# Fitting a nanobody to trafficking protein particle complex subunit 2-like protein

The site on this *Dictyostelium discoideum* target posed a problem of mixed chemistry. Its largely helical surface placed aromatic and aliphatic side chains among charged ones, many of them acidic. A binder had to cover the nonpolar groups without depriving the charges of water or a partner. Structures and outcomes alike were computed rather than measured, so every effect on binding is a prediction.

Target sequence: MKKIVCVAIVGKGNNPLFIQDFSSSITDENKLKLHYIVHCSLDIIEDKPGSNKKLPSDMYLGLLYPTEDYKVYGYLTNTKIKFIIVVLDTSDIKDSDLKLFFKRLQTLFINTTSNPFYKPNSKVESKKFLQEVTNLVPSL

Starting nanobody: QLQLVESGGGLVQAGGSLRLSCTASGSTNSMGWFRQGPGKEREFVAYIFIRLGVTYYADSVKGRFTISRDNAKNTLYLQMNSLKSEDTAVYYCAAHVNRFNLDAVWGKGTRVTVSS

This is the structural model for those sequences.
Amino acid sequence: MKKIVCVAIVGKGNNPLFIQDFSSSITDENKLKLHYIVHCSLDIIEDKPGSNKKLPSDMYLGLLYPTEDYKVYGYLTNTKIKFIIVVLDTSDIKDSDLKLFFKRLQTLFINTTSNPFYKPNSKVESKKFLQEVTNLVPSL
Amino acid sequence: QLQLVESGGGLVQAGGSLRLSCTASGSTNSMGWFRQGPGKEREFVAYIFIRLGVTYYADSVKGRFTISRDNAKNTLYLQMNSLKSEDTAVYYCAAHVNRFNLDAVWGKGTRVTVSS
């Protein structure tokens, strides 16, 4: 059973670069619910102390907020890229596992965005990247 | 309880334009539009996340429809241009009140009919 129901990567200007739904939901209304969670997480990140200043290094943000069905975790790069994962509320996940997952996700993102044909701060539409993230999700 | 009241629906010929409005009785975190055509399931049209101003559109309406909001009036707009017969539907306003309640609040809808 997958613990992760959504993986999102959001650019410096709060522009979505990648949002992937891993839930079994098929309705537009349920997909909107996950997108809404991601955007509420951006509000929380914006309110954290120091989020608007240059960061010395990448920063694991931990639990951003719980919902009835989900827990939402965040990671902020020194370049202000936001990584957000949404997991089932019943999941019992250690902070060490979450830190490792975010670092692996960041590695995949850096590799994909280092391609000379990738336009900076644009959507990530690589099928290879999608497959790599899909393969990473069960490791949590 | 939040109330959403849509207006601006009507009959319009293909290629024409129409503007829908939705007024909220209180504060919202996000607002948007869904539509339900004859014999179809309700589908997403457009949505705006108010604090950060991020917008999303269904592929079928990109470039033709524009979502916007007047914060002073708590009013959401949908500008619909280059209308097609496929755009015929009841248009529903939806809103989320806060980050803790993930279920949207819905209006009663306004009918749009696009004649060829």

Residues are numbered sequentially along each chain, not by an antibody convention. Each variant was made from and compared with the reference, the best design up to that point.

## 1. Phe49Ala and Asn98Phe

The variant carrying Phe49Ala and Asn98Phe ranked far worse than the starting design and was dropped. Binder Phe49 had rested against target Tyr36 and His39, while Asn98 made a backbone hydrogen bond to that tyrosine. The variant had no reliable placement on the target, so lost aromatic packing and added bulk were only possible explanations.

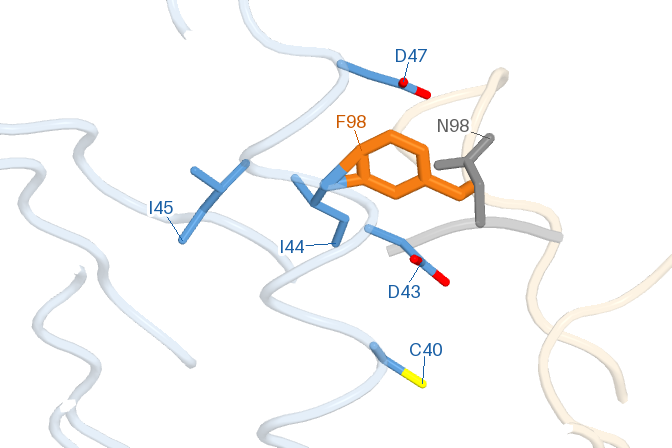
Asn98Phe is shown with the old binder laid onto the new pose, the old side chain gray, the new one orange, and target residues including Cys40, Asp43 and Ile44 blue. Here and below, any dashes link polar atoms that lie close in one sampled model; only those that persist from model to model count as bonds in the text.

## 2. Asn29Arg, His96Leu and Phe100Tyr

Together, Asn29Arg, His96Leu and Phe100Tyr left the ranking about level, and the reference stood. Binder Arg29 traded a hydrogen bond to target Tyr36 for a salt bridge with Asp43. Leu96 still lay against target Leu32 and Tyr36, and Tyr100 reached target Thr67 and Glu68. Losses elsewhere, including binder Phe49's contact with target Tyr36, may have offset the gains.

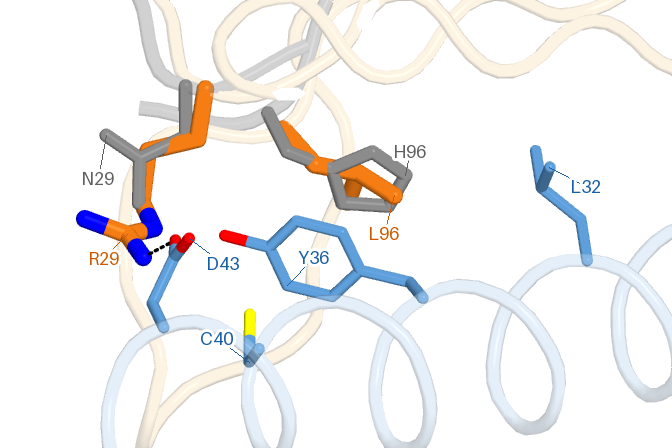
Asn29Arg and His96Leu are shown with target Leu32, Tyr36, Cys40 and Asp43.

## 3. Leu52Ser and His96Leu

With Leu52Ser and His96Leu, the design probably ranked worse and was not kept. Binder Leu52 had covered target Leu42, whereas serine only grazed target His39. Leu96 gained a backbone hydrogen bond to target Tyr36, but both it and binder Phe34 lost target Leu32. Reduced nonpolar coverage was a plausible cost, although binder Phe44 picked up that leucine.

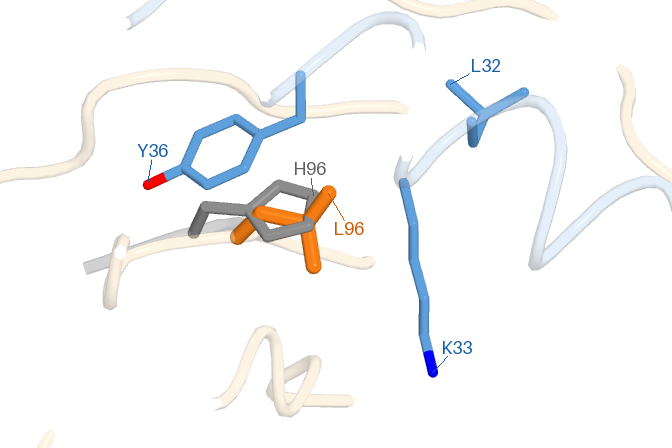
His96Leu is shown with target Leu32, Lys33 and Tyr36.

## 4. Arg99Val and Asp103Tyr

Arg99Val and Asp103Tyr gave a far worse ranking and were discarded. Binder Arg99 had lain along target Cys40, Ile44 and Tyr65, and binder Asp103 had formed a salt bridge with target Lys33. Neutral tyrosine could not supply that charge, which may have mattered, but the new complex was too uncertain to interpret.

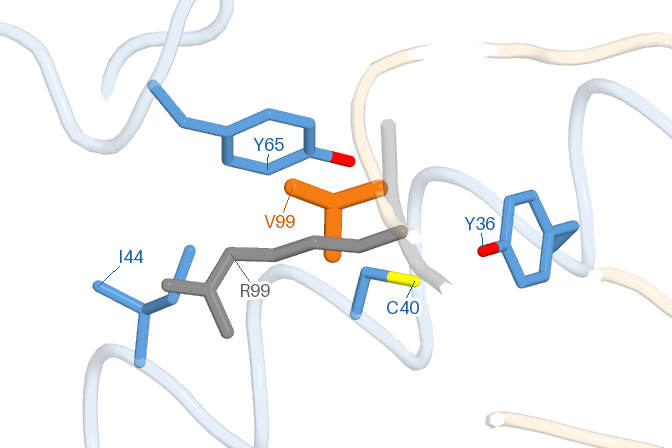
Arg99Val appears with target Tyr36, Cys40, Ile44 and Tyr65.

## 5. Phe49Leu, Arg51Ala and Tyr56Ile

The combination of Phe49Leu, Arg51Ala and Tyr56Ile ranked far worse, leaving the reference in place. It removed the binder's aromatic rings beside target His39, the hydrogen-bonding hydroxyl of Tyr56, and the positive charge paired with target Asp43 and Asp47. No dependable pose emerged, and any of these losses could have contributed.

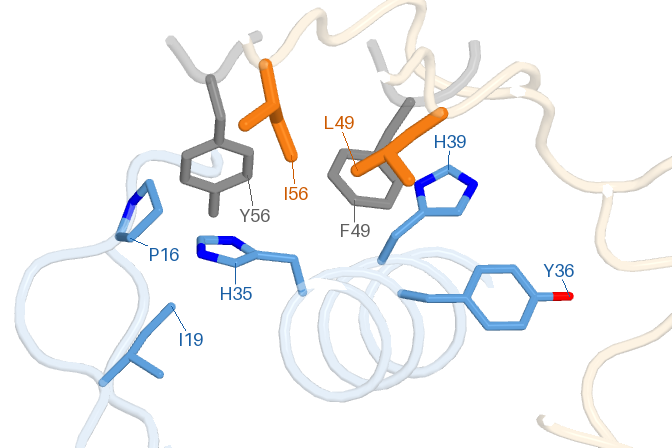
Phe49Leu and Tyr56Ile appear with target Pro16, Ile19, His35, Tyr36 and His39.

## 6. Tyr47Asn, Tyr56Asp and Asn98Leu

After Tyr47Asn, Tyr56Asp and Asn98Leu, the design ranked far worse and was set aside. Binder Tyr47 had touched target Leu32, Tyr56 had met target Pro16 and His39, and Asn98 had hydrogen-bonded to target Tyr36. Short polar side chains at 47 and 56 plausibly covered these surfaces poorly, though there was no trustworthy pose to check.

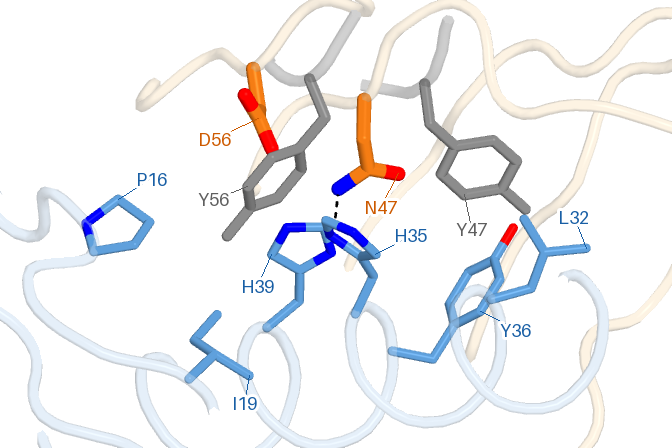
Tyr56Asp and Tyr47Asn are drawn with target residues including Pro16, Leu32 and His39.

## 7. His96Val, Asn98Val and Arg99Glu

His96Val, Asn98Val and Arg99Glu also ranked far worse and were not retained. The original residues had engaged the target helix from Leu32 to Ile44, and the variant could not be placed with confidence. The branched valines may have distorted the binder loop, or glutamate may have been repelled by the target's acidic groups.

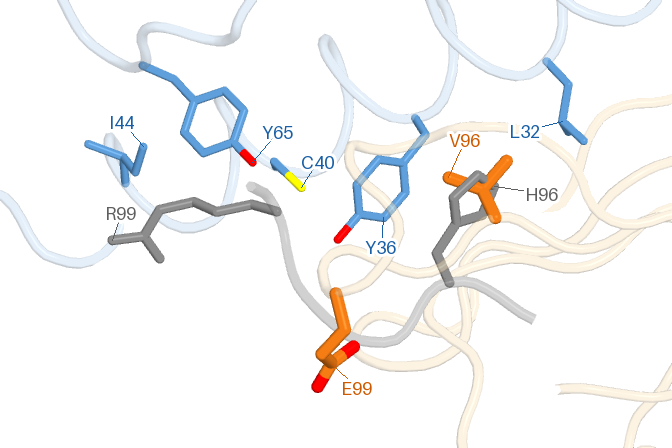
His96Val and Arg99Glu are drawn with target Leu32, Tyr36, Cys40, Ile44 and Tyr65.

## 8. Phe100Tyr and Leu102Ile

The variant with Phe100Tyr and Leu102Ile ranked better and became the reference. Binder Phe100 had lacked a consistent partner, but tyrosine settled against target Thr67 and Glu68, with a hydrogen bond between its backbone and that of Glu68. Ile102 kept leucine's contacts with target Lys33, Tyr36, Ile37 and Thr67 and added Tyr70. The broader coverage apparently outweighed binder Arg51's lost hydrogen bond to the target Asp43 backbone, although neither change was tested alone.

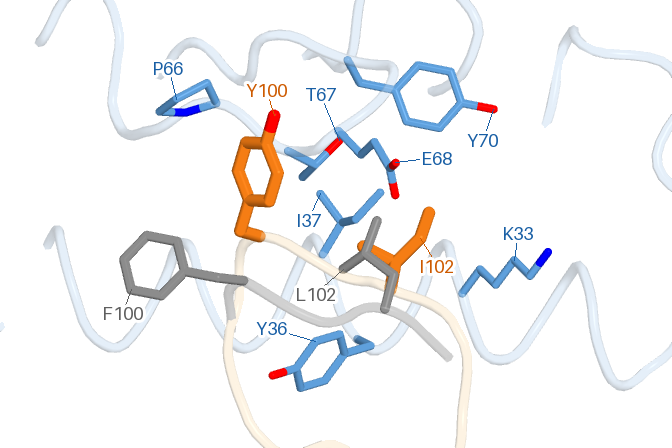
Leu102Ile and Phe100Tyr are shown with target residues including Ile37, Thr67, Glu68 and Tyr70.

## 9. Leu52Met, Arg99Val and Tyr100His

Adding Leu52Met, Arg99Val and Tyr100His made the ranking far worse, so none was carried forward. Met52 kept target Leu42 but lost Glu46, and Val99 no longer reached target Ile44. His100 exchanged the contacts with target Thr67 and Glu68 for a hydrogen bond to the Pro66 backbone. Binder Ile102 also left target Tyr36, suggesting a generally looser fit.

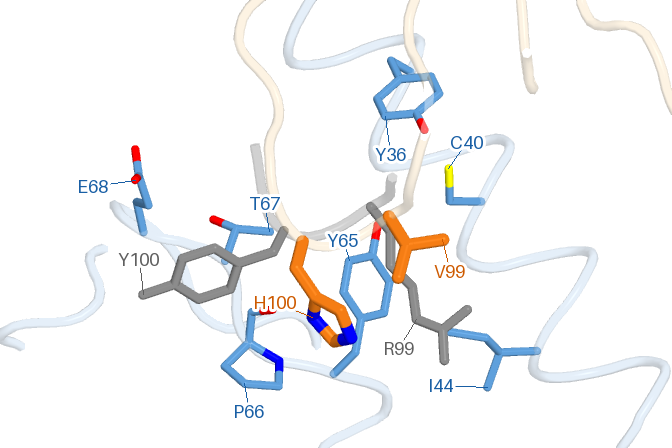
Arg99Val and Tyr100His are shown with target residues including Ile44, Tyr65, Pro66 and Glu68.

## 10. Asn29Arg and Val54Thr

Asn29Arg with Val54Thr ranked better, and both entered the reference. Binder Arg29 formed a salt bridge with target Asp43 and, unlike in variant 2, kept the hydrogen bond to target Tyr36. Thr54 touched target His39 as valine had, while binder Leu52 gained target Asn14. The added charge pair was a reasonable explanation, but its effect was not isolated.

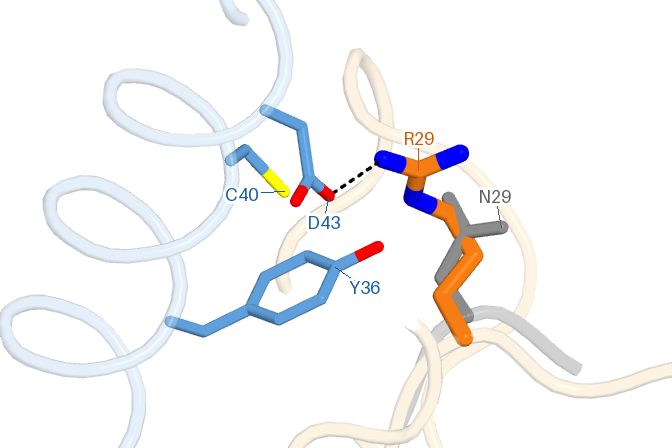
Asn29Arg appears with target Tyr36, Cys40 and Asp43.

## 11. His96Leu and Arg99Pro

Paired, His96Leu and Arg99Pro ranked far worse and were dropped. Leu96 lost target Leu32, and Pro99 only brushed target Tyr36, Cys40, Tyr65 and Thr67. Elsewhere, binder Tyr56 lost its contact with target Pro16 and its hydrogen bond to His39. The pair may therefore have disturbed the interface beyond the changed loop.

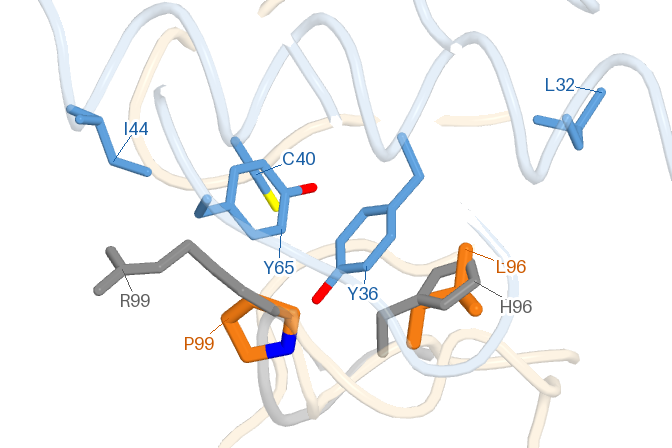
Arg99Pro and His96Leu appear with target Leu32, Tyr36, Cys40, Ile44 and Tyr65.

## 12. Arg51Asn and Asp103Trp

The variant bearing Arg51Asn and Asp103Trp ranked far worse, and the reference stayed. Binder Arg51 had contacted target Asp43 and paired with Asp47, while binder Asp103 had paired with target Lys33. Loss of complementary charge was a likely cause, but without a credible pose, crowding by tryptophan could not be excluded.

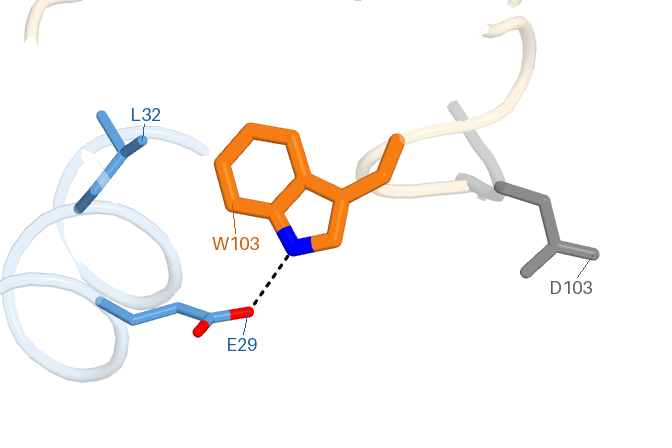
Asp103Trp is drawn with target Glu29 and Leu32, with the old binder laid onto the new pose.

## 13. Leu52Tyr, Asn98Asp and Arg99Pro

With Leu52Tyr, Asn98Asp and Arg99Pro, the design ranked slightly better and became the reference. Tyr52 gave up target Leu42 but hydrogen-bonded to Asn14. Asp98 preserved the backbone hydrogen bond to target Tyr36, and Pro99 touched only target Cys40. Binder Arg51 regained a salt bridge with target Asp43, while binder Arg29 lost its hydrogen bond to target Tyr36. Proline had also been present in variant 11, so its effect seemed to depend on the accompanying changes.

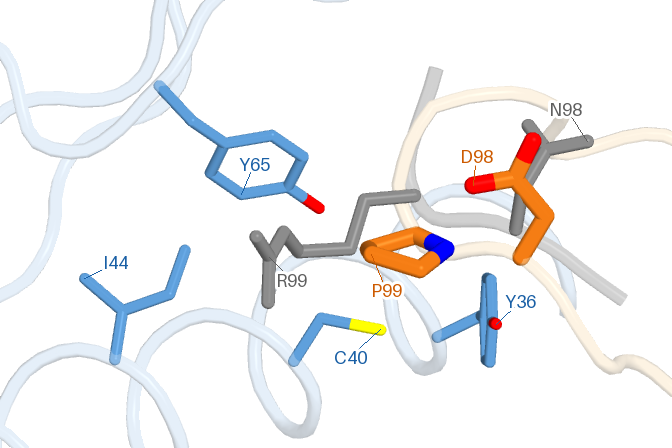
Arg99Pro and Asn98Asp are drawn with target Tyr36, Cys40, Ile44 and Tyr65.

## 14. Thr28Val and Ala104Phe

Thr28Val and Ala104Phe produced a worse ranking and were not kept. Binder position 28 had no lasting target contact before or after. Phe104 reached target Glu29, Leu32 and Lys33, which alanine had not, but binder Tyr52 lost its hydrogen bond to target Asn14. The new ring may have shielded charges from water or shifted the binder; the contacts did not settle the cause.

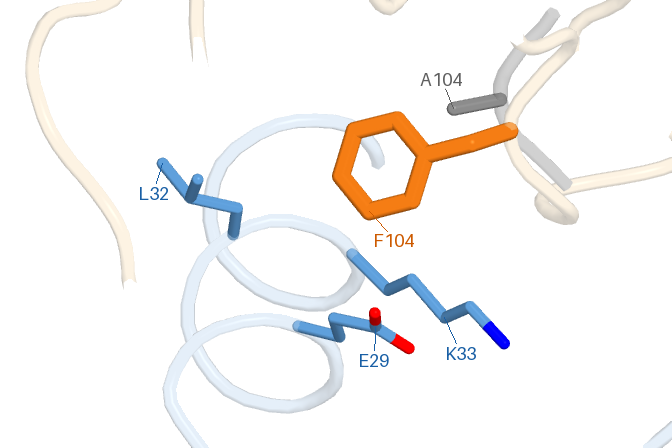
Ala104Phe is shown with target Glu29, Leu32 and Lys33.

## The resulting design

Variant 13 was the best overall and ranked far better than the start, with a confidently predicted interface. It carried Asn29Arg, Leu52Tyr, Val54Thr, Asn98Asp, Arg99Pro, Phe100Tyr and Leu102Ile.

Final nanobody: QLQLVESGGGLVQAGGSLRLSCTASGSTRSMGWFRQGPGKEREFVAYIFIRYGTTYYADSVKGRFTISRDNAKNTLYLQMNSLKSEDTAVYYCAAHVDPYNIDAVWGKGTRVTVSS

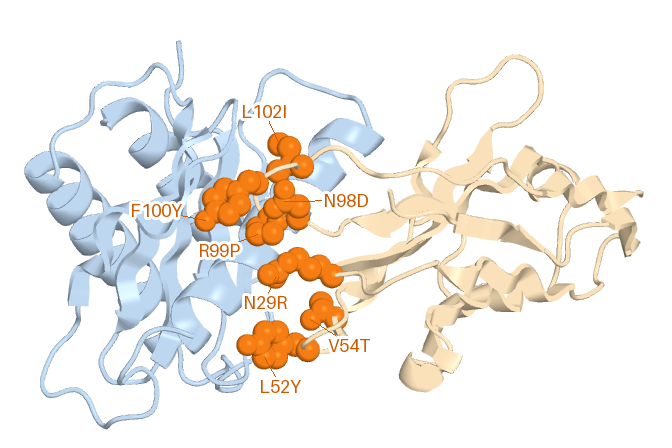
The whole final complex is shown with the target pale blue, the binder pale orange, and side chains that differ from the start as orange spheres.

## What this target wants from a binder

The predictions favored covering the target helix around Leu32, Tyr36 and His39 with rings, supplied by binder Phe34, Tyr47, Phe49, Tyr56 and His96, alongside aliphatic Ile102. They also favored complementary charges around that core: binder Arg29 and Arg51 facing the target's Asp43 and Asp47 patch, and binder Asp103 facing target Lys33. At the edges, the best design set binder Tyr52 against target Asn14 and binder Tyr100 against target Tyr65.

Binder position 98 appeared to suit small polar asparagine or aspartate, since every variant with a hydrophobic residue there ranked far worse. The predictions likewise argued against stripping the central aromatics, removing the charges at binder positions 51 and 103, or adding bulk at 104 merely to gain contact. Because changes always came in groups, these preferences remain inferences about individual positions.